The target was the archaeal prefoldin subunit beta.

Target sequence: MAHMEKDTEDKLSQLQLVEQNLQSFLLQKQNLQMQLMEVESALTEIDKTENAYRIIGSLMVAARKDELKKELKSKQEMLNMRINSVEKQEDKLREKASKMQSEVLEQMKGK

Starting minibinder sequence: GSIATGRRTARVPYSEAFATLERWMRELGLDEPDAPFGDAYFLLDPDPESPDGLIVRVTLFAFRRLP

In silico complex, binder last:
């Protein structure tokens, strides 16, 4: 009996940590999605402009639109890859949490 | 809400455009070696509501460095 209740309390503590990790992943994903939205906005604005510049140190240097678009598209691809990675980590952690929650519920019902 | 990128936009006289951008760069710390922003771009276009084209729209995009 004492081991069973301690095991249940340990699983509940682990569930709390899993939920904290899920919240951290959700915040990270939201940050990446906001950066992606800004990259997509910049890509739209570059198509409409004739005057684009790069900032290098303290210098403002005229820049070719096709080069800037390549850089922004590369950043877009990297952000999408990181978002997909976070989503996969979320899915795995949700599966773990669901299994642990079911185990705790069964242990509490059986007692 | 809170944005991880630095973004500025304004409608200013053309004669003030580069001074405005330089001020924004200082405010964001873009000229510092440990600046939180890795890439920065700016756009300069005529303001569509300017009847004589003397006003321009300046836009700065600065993107945070990723770990």
């Amino acid at each position: 009996m004492a081991h069973m209740e301690k095991d249940t309390e340990d699983k509940l503590s682990q569930l709390q940590l899993v939920e904290q990790n899920l919240q951290s992943f959700l915040l990270q994903k939201q940050n990446l999605q906001m950066q992606l939205m800004e990259v997509e906005s910049a890509l739209t604005e570059i198509d409409k402009t004739e005057n684009a510049y790069r900032i290098i140190g303290s210098l403002m240097v005229a820049a070719r639109k096709d080069e800037l678009k390549k850089e922004l598209k590369s950043k877009q691809e990297m952000l999408n890859m990181r978002i997909n990675s976070v989503e996969k980590q979320e899915d795995k952690l949700r599966e773990k949490a669901s299994k642990m929650q079911s185990e705790v519920l069964e242990q509490m019902k059986g007692k | 809400g809170s944005i991880a990128t630095g973004r500025r936009t304004a409608r200013v006289p053309y004669s003030e455009a580069f001074a405005t951008l330089e001020r924004w760069m200082r405010e964001l710390g873009l000229d510092e070696p440990d600046a939180p922003f890795g890439d920065a771009y700016f756009l300069l276009d005529p303001d569509p509501e300017s009847p004589d084209g003397l006003i321009v729209r300046v836009t700065l995009f600065a993107f945070r460095r990723l770990p």

All structures and binding outcomes described here were predicted computationally, and none was measured.

With F61D, the binder was predicted to bind less readily than the starting design, which remained the incumbent. Phe61, on the binder's third strand, had rested against Ala42 and Glu45 of a target helix. The mutant could not be placed reliably, but aspartate presumably gave up that packing and brought a negative charge near the target's glutamate.

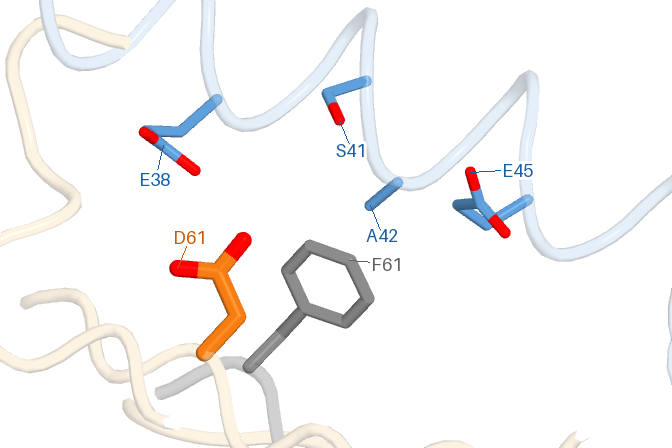
F61D overlaid on the earlier pose, with the old side chain in gray, the new one in orange, and target Glu38, Ser41, Ala42 and Glu45 in blue. These views use one predicted model apiece and draw its polar contacts as dashes; the text counts only contacts that most of the models share.

F42W greatly weakened predicted binding. Phe42, on the binder's second strand, had paired its backbone with target Tyr53 and packed against target Tyr53, Ile55 and Met60. No dependable complex emerged for the mutant, possibly because the larger indole did not fit where the two strands met.

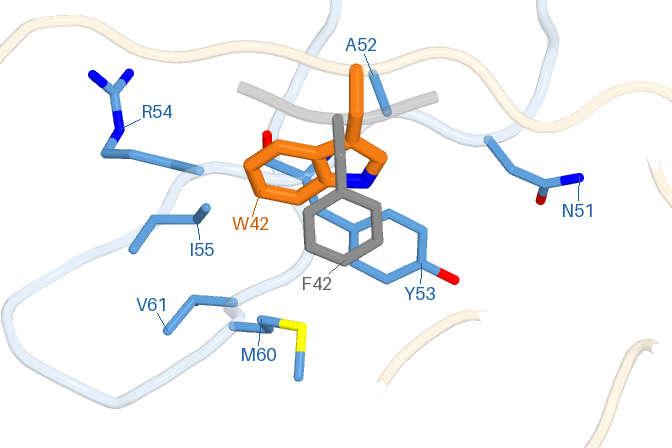
F42W overlaid on the earlier pose, near target Tyr53, Ile55 and Met60.

The effect of G6A/F42A on predicted binding was strongly positive, and this mutant became the incumbent. Binder Ala42 kept the backbone hydrogen bond and packing with target Tyr53 but no longer reached Ile55 or Met60, while binder Leu60 gained contact with target Ile55. Position 6, on the binder's first strand, made no lasting contact before or after. Less bulk at 42 may have eased strand pairing, and replacing glycine may have steadied the fold, but the two contributions were not separated.

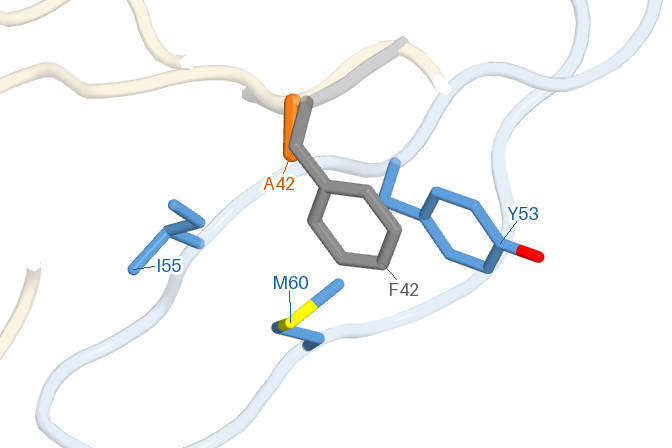
F42A with target Tyr53, Ile55 and Met60.

Carrying A42W, the binder was severely impaired in predicted binding relative to the incumbent. Alanine had sat against target Tyr53, whereas tryptophan again left the binding mode unresolved. Its poor showing with either glycine or alanine at binder position 6 suggested limited room at 42.

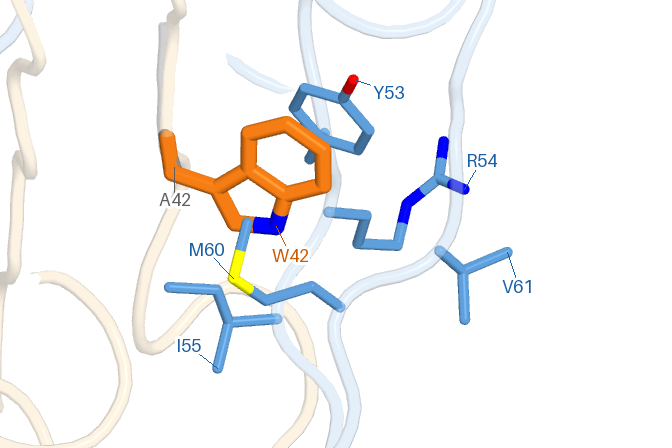
A42W overlaid on the earlier pose, near target Tyr53, Ile55 and Met60.

With L66R, the binder was predicted to bind about as before, and the mutation was not kept. Leu66, in the binder's terminal loop, had touched target Met78 and Leu79. Arginine found no stable partner, and the backbone hydrogen bond from binder Pro67 to target Arg82 disappeared, so these peripheral contacts seemed to contribute little.

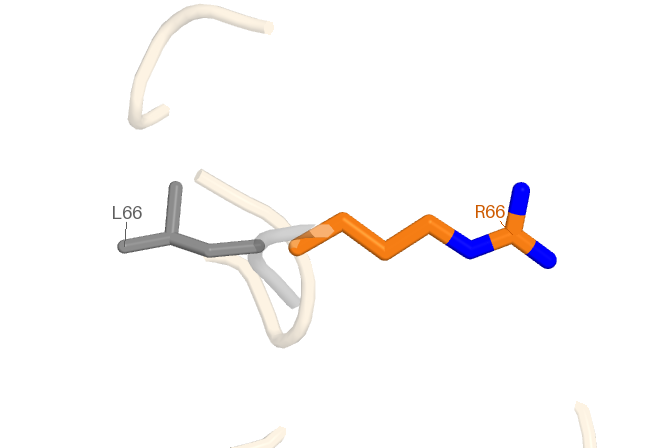
L66R, with the earlier binder overlaid on the new pose and no target residue near enough to draw.

Y41F/D45N left predicted binding essentially unchanged and was not adopted. On the binder's second strand, Phe41 retained packing against target Leu68 and Leu72 but lost Arg54. Binder Asn45 still hydrogen-bonded to target Thr49, though no longer to the Glu50 backbone. Nearby gains, including a salt bridge from binder Arg57 to target Glu45, may have offset the losses. Neither the tyrosine hydroxyl nor the aspartate charge appeared essential.

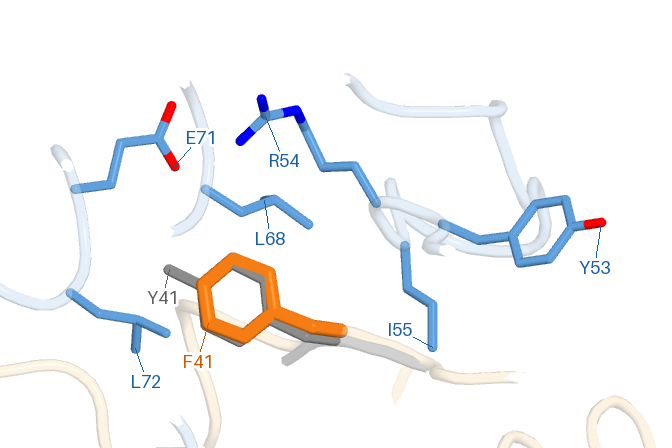
Y41F with target Arg54, Leu68, Glu71 and Leu72.

The computed effect of L44E/D45L on binding was negative. Binder Glu44 maintained backbone pairing with target Asn51 and extended it to Glu50. Binder Leu45 lay against target Lys48 and Thr49 but could not make the aspartate's hydrogen bonds to Thr49 and the Glu50 backbone. Either that loss or the new carboxylate near target Glu50 could have been responsible.

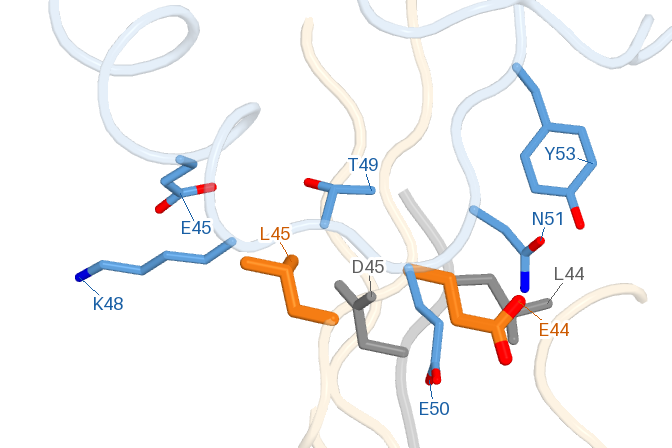
L44E/D45L with target Lys48, Thr49, Glu50 and Asn51.

Carrying F63W, the binder improved in predicted binding and became the incumbent. Phe63, on its third strand, had contacted Glu38, Val39, Leu72 and Lys75 on the target's helices. Tryptophan preserved these contacts, reached target Gln35 and Ala42, and hydrogen-bonded to the Gln35 backbone. The indole probably filled the space between the helices more fully, while supplying a donor that phenylalanine lacks.

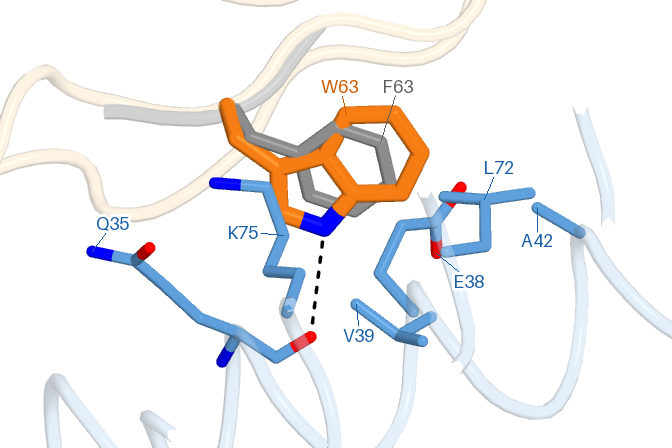
F63W with target Gln35, Glu38, Val39, Ala42, Leu72 and Lys75.

With T5E/L30A, the binder was predicted to bind far less readily. Glu5, on its first strand, packed against target Gln35 and Glu38 as threonine had, but placed like charges together. In a binder loop, Ala30 lost the leucine's marginal contact with target Ile55 and Gly57, and binder Met25 also parted from target Ser58 and Met60. Charge repulsion and a less well supported loop were both plausible causes.

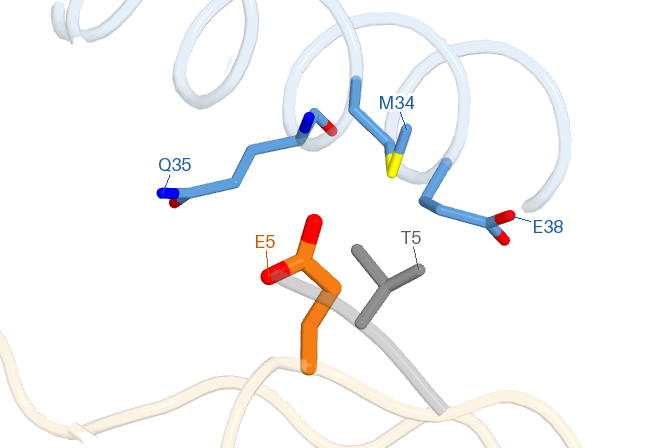
T5E with target Met34, Gln35 and Glu38.

T5S left modelled binding about the same, so threonine was retained. Binder Ser5 stayed against target Glu38 but no longer touched Gln35. The threonine methyl group thus seemed dispensable when the side chain remained small and neutral.

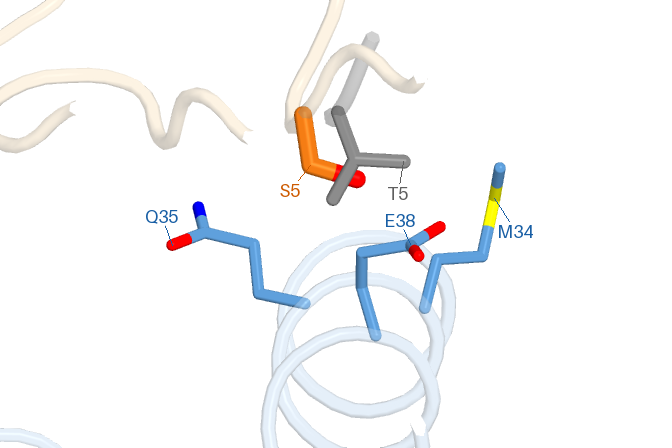
T5S with target Met34, Gln35 and Glu38.

The effect of R7L on predicted binding was strongly negative. Arg7, on the binder's first strand, had formed a salt bridge with target Glu38 and a hydrogen bond with Ser41. Leucine still touched the glutamate but could make neither polar interaction, suggesting that packing alone was insufficient on this acidic helix face.

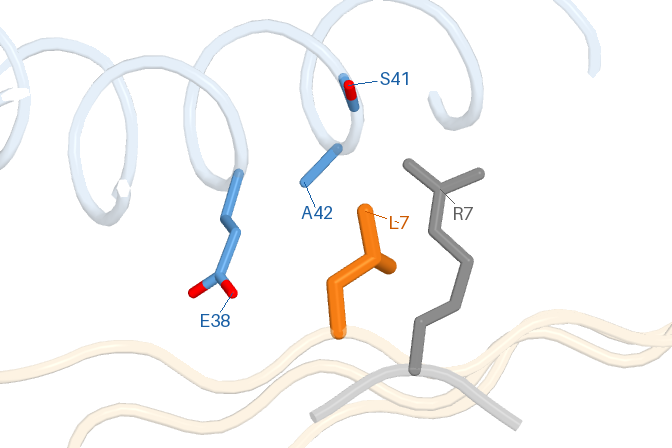
R7L with target Glu38, Ser41 and Ala42.

Carrying M25D/D31Q, the binder fell far below the incumbent in predicted binding. Met25, on the binder's helix, had covered target Ile55, Ser58 and Met60, whereas aspartate only grazed Gly57 and Ser58. Binder Gln31 kept the contact with target Ser58 and added packing and a backbone hydrogen bond at Gly57. Lost hydrophobic coverage may have outweighed that gain, although neither mutation was examined alone.

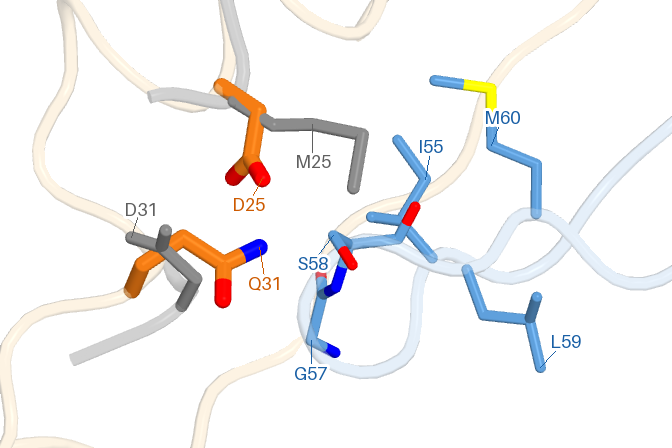
M25D/D31Q with target Ile55, Gly57, Ser58 and Met60.

With R7N, the binder was expected to bind much less readily. Asparagine scarcely reached target Glu38, and both the salt bridge and the hydrogen bond to target Ser41 were lost. Together with R7L, this implied that binder position 7 depended on arginine's reach and charge, which neither a short polar group nor a hydrophobic one replaced.

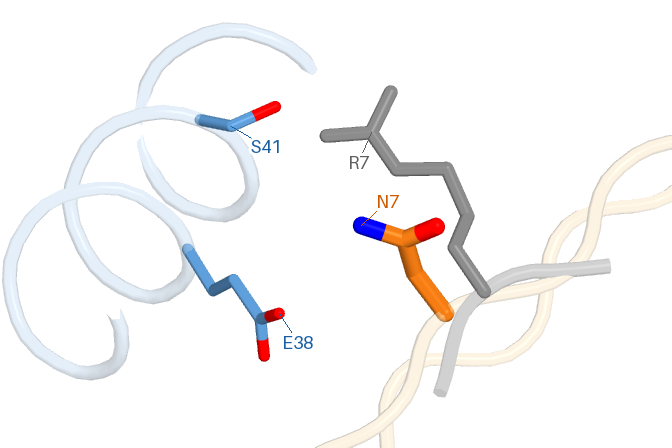
R7N with target Glu38 and Ser41.

W63M/P67Q sharply weakened computed binding. Binder Met63 still contacted target Val39, Leu72 and Lys75 but gave up Gln35, Glu38 and Ala42, and the salt bridge of binder Arg7 shifted from target Glu38 to Glu45. At the binder's C-terminus, Gln67 made the same backbone hydrogen bond to target Arg82 as proline. The contacts pointed toward loss of the indole, without excluding a contribution from P67Q.

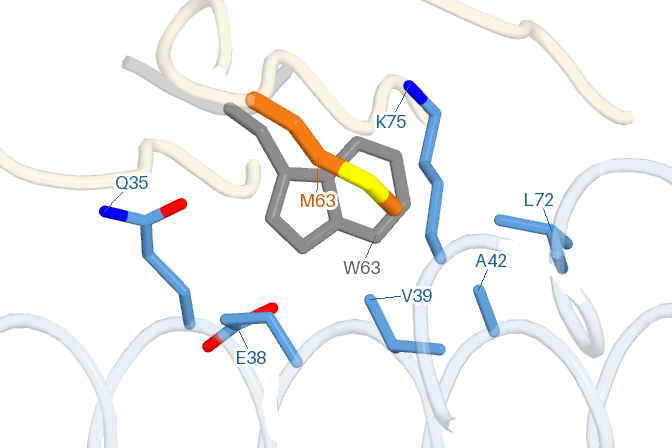
W63M with target Gln35, Glu38, Val39, Ala42, Leu72 and Lys75.

The predicted effect of T5S/F18E on binding was negative. Binder Ser5 kept contact with target Gln35 and Glu38. Phe18, on the binder's helix, had packed against target Tyr53 and Met60, but glutamate only brushed Met60. Binder Met25 also lost that methionine, and binder Arg7 lost its salt bridge to target Glu38. Because T5S alone had been neutral, the likelier cause was the exchange of a ring for a charge on a hydrophobic patch.

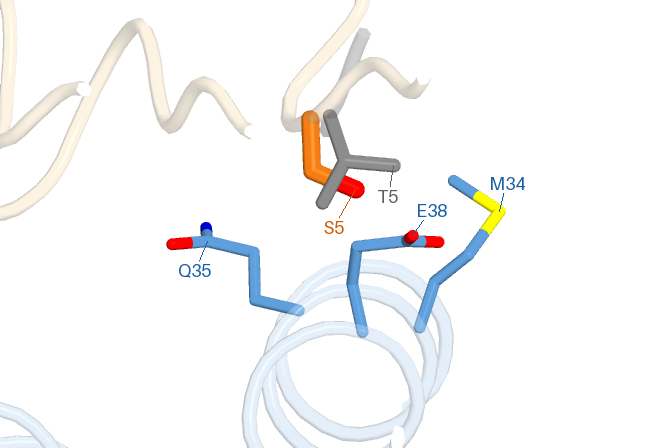
T5S, from the T5S/F18E mutant, with target Met34, Gln35 and Glu38.

Carrying D45T, the binder surpassed the incumbent in predicted binding and replaced it. Thr45, on its second strand, kept the hydrogen bond to target Thr49, exchanged the one to the Glu50 backbone for one to Glu45, and packed against Lys48. Binder Leu43 gained contact with target Ile46, while binder Leu44 and Pro46 engaged target Glu50 through backbone pairing and packing, respectively. Threonine probably suited the site because it favors strands and hydrogen-bonds without bringing a negative charge near the target's glutamates.

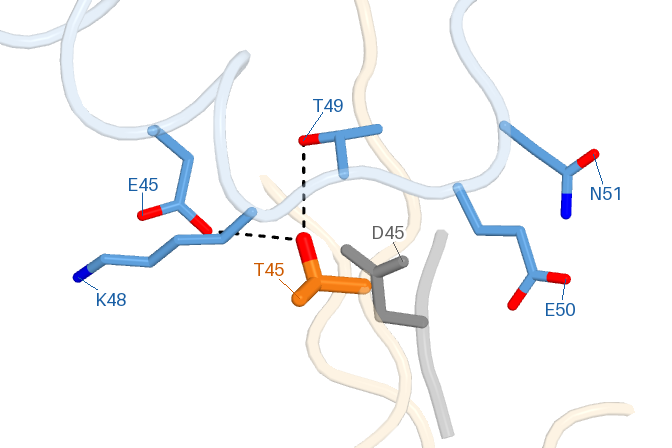
D45T with target Glu45, Lys48, Thr49 and Glu50.

With Y41W, the binder was predicted to bind far less readily. Binder Tyr41 had lain against target Arg54, Leu68 and Leu72 and hydrogen-bonded to Glu71, and tryptophan retained only the leucine contacts. Since phenylalanine had been tolerated in Y41F/D45N, the indole's bulk or shape was a more likely cause than the missing hydroxyl.

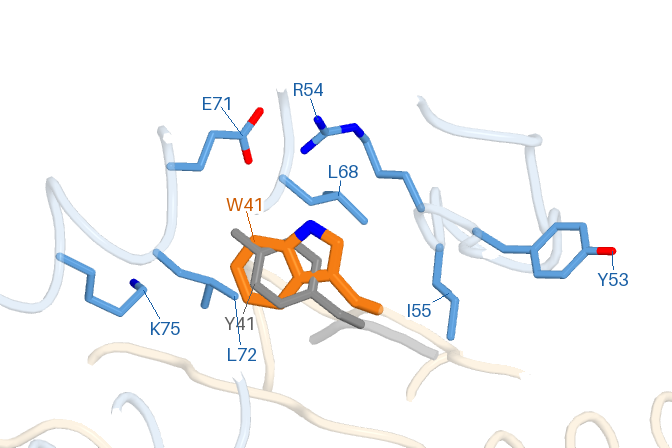
Y41W with target Arg54, Leu68, Glu71 and Leu72.

L43F greatly weakened modelled binding. Leu43, on the binder's second strand, had nestled among target Glu45, Ile46, Thr49 and Ala52. Phenylalanine left the glutamate and reached target Ala42 and Leu68, while binder Tyr41 lost target Leu72 and binder Arg7 lost its packing on target Glu38. The local contacts did not explain so large a drop, though the rigid ring may have displaced its neighbors.

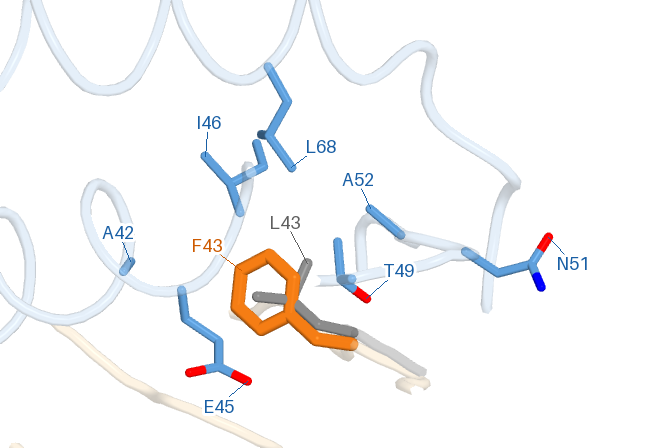
L43F with target Ala42, Glu45, Ile46, Thr49, Ala52 and Leu68.

The effect of Y41Q on predicted binding was negative. Binder Gln41 touched only target Leu68, losing the tyrosine's contacts with Arg54, Glu71 and Leu72. A flexible amide presumably covered the leucines less well than a ring, although the penalty was smaller than for tryptophan.

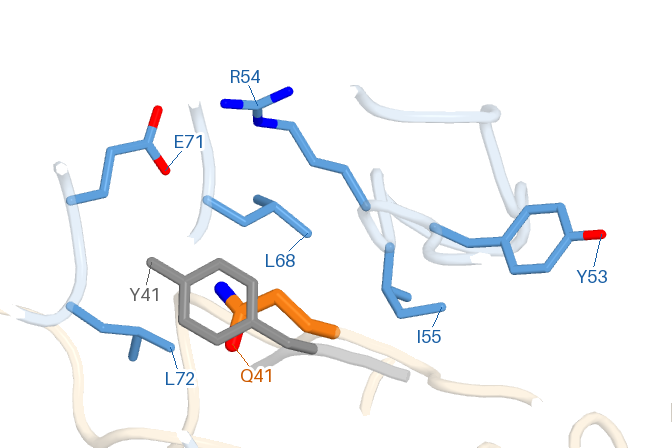
Y41Q with target Arg54, Leu68, Glu71 and Leu72.

The best design overall carried G6A/F42A/D45T/F63W. It was predicted to bind far better than the starting design, and its interface was modelled with confidence.

Final sequence: GSIATARRTARVPYSEAFATLERWMRELGLDEPDAPFGDAYALLTPDPESPDGLIVRVTLFAWRRLP

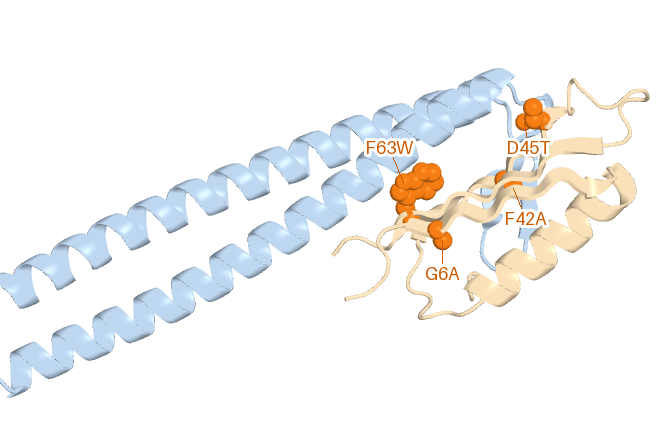
The final complex, with the target in pale blue, the binder in pale orange and the G6A/F42A/D45T/F63W side chains as orange spheres.

Taken together, the predictions favored a binder whose second strand paired with the target's Glu50 to Ile55 strand through the backbones of binder residues 40, 42 and 44. Along that binder strand, they favored a single aromatic ring at 41, alanine at 42 (introduced together with alanine at 6), leucine at 43 and threonine at 45. Against the target's helices, the preferred binder residues were tryptophan at 63, phenylalanine at 61, a small neutral residue at 5, and arginine at 7 to engage target Glu38 and Ser41. Hydrophobic side chains at binder positions 18 and 25 appeared to suit the patch formed by target Tyr53, Ile55 and Met60, whereas binder position 66 mattered little.

The predictions disfavored extra bulk at binder positions 41 to 43, glutamine at 41, loss of the arginine at 7 and aspartate at 61. Double mutants also argued, less directly, against acidic residues at 5, 18 and 25 and against methionine at 63.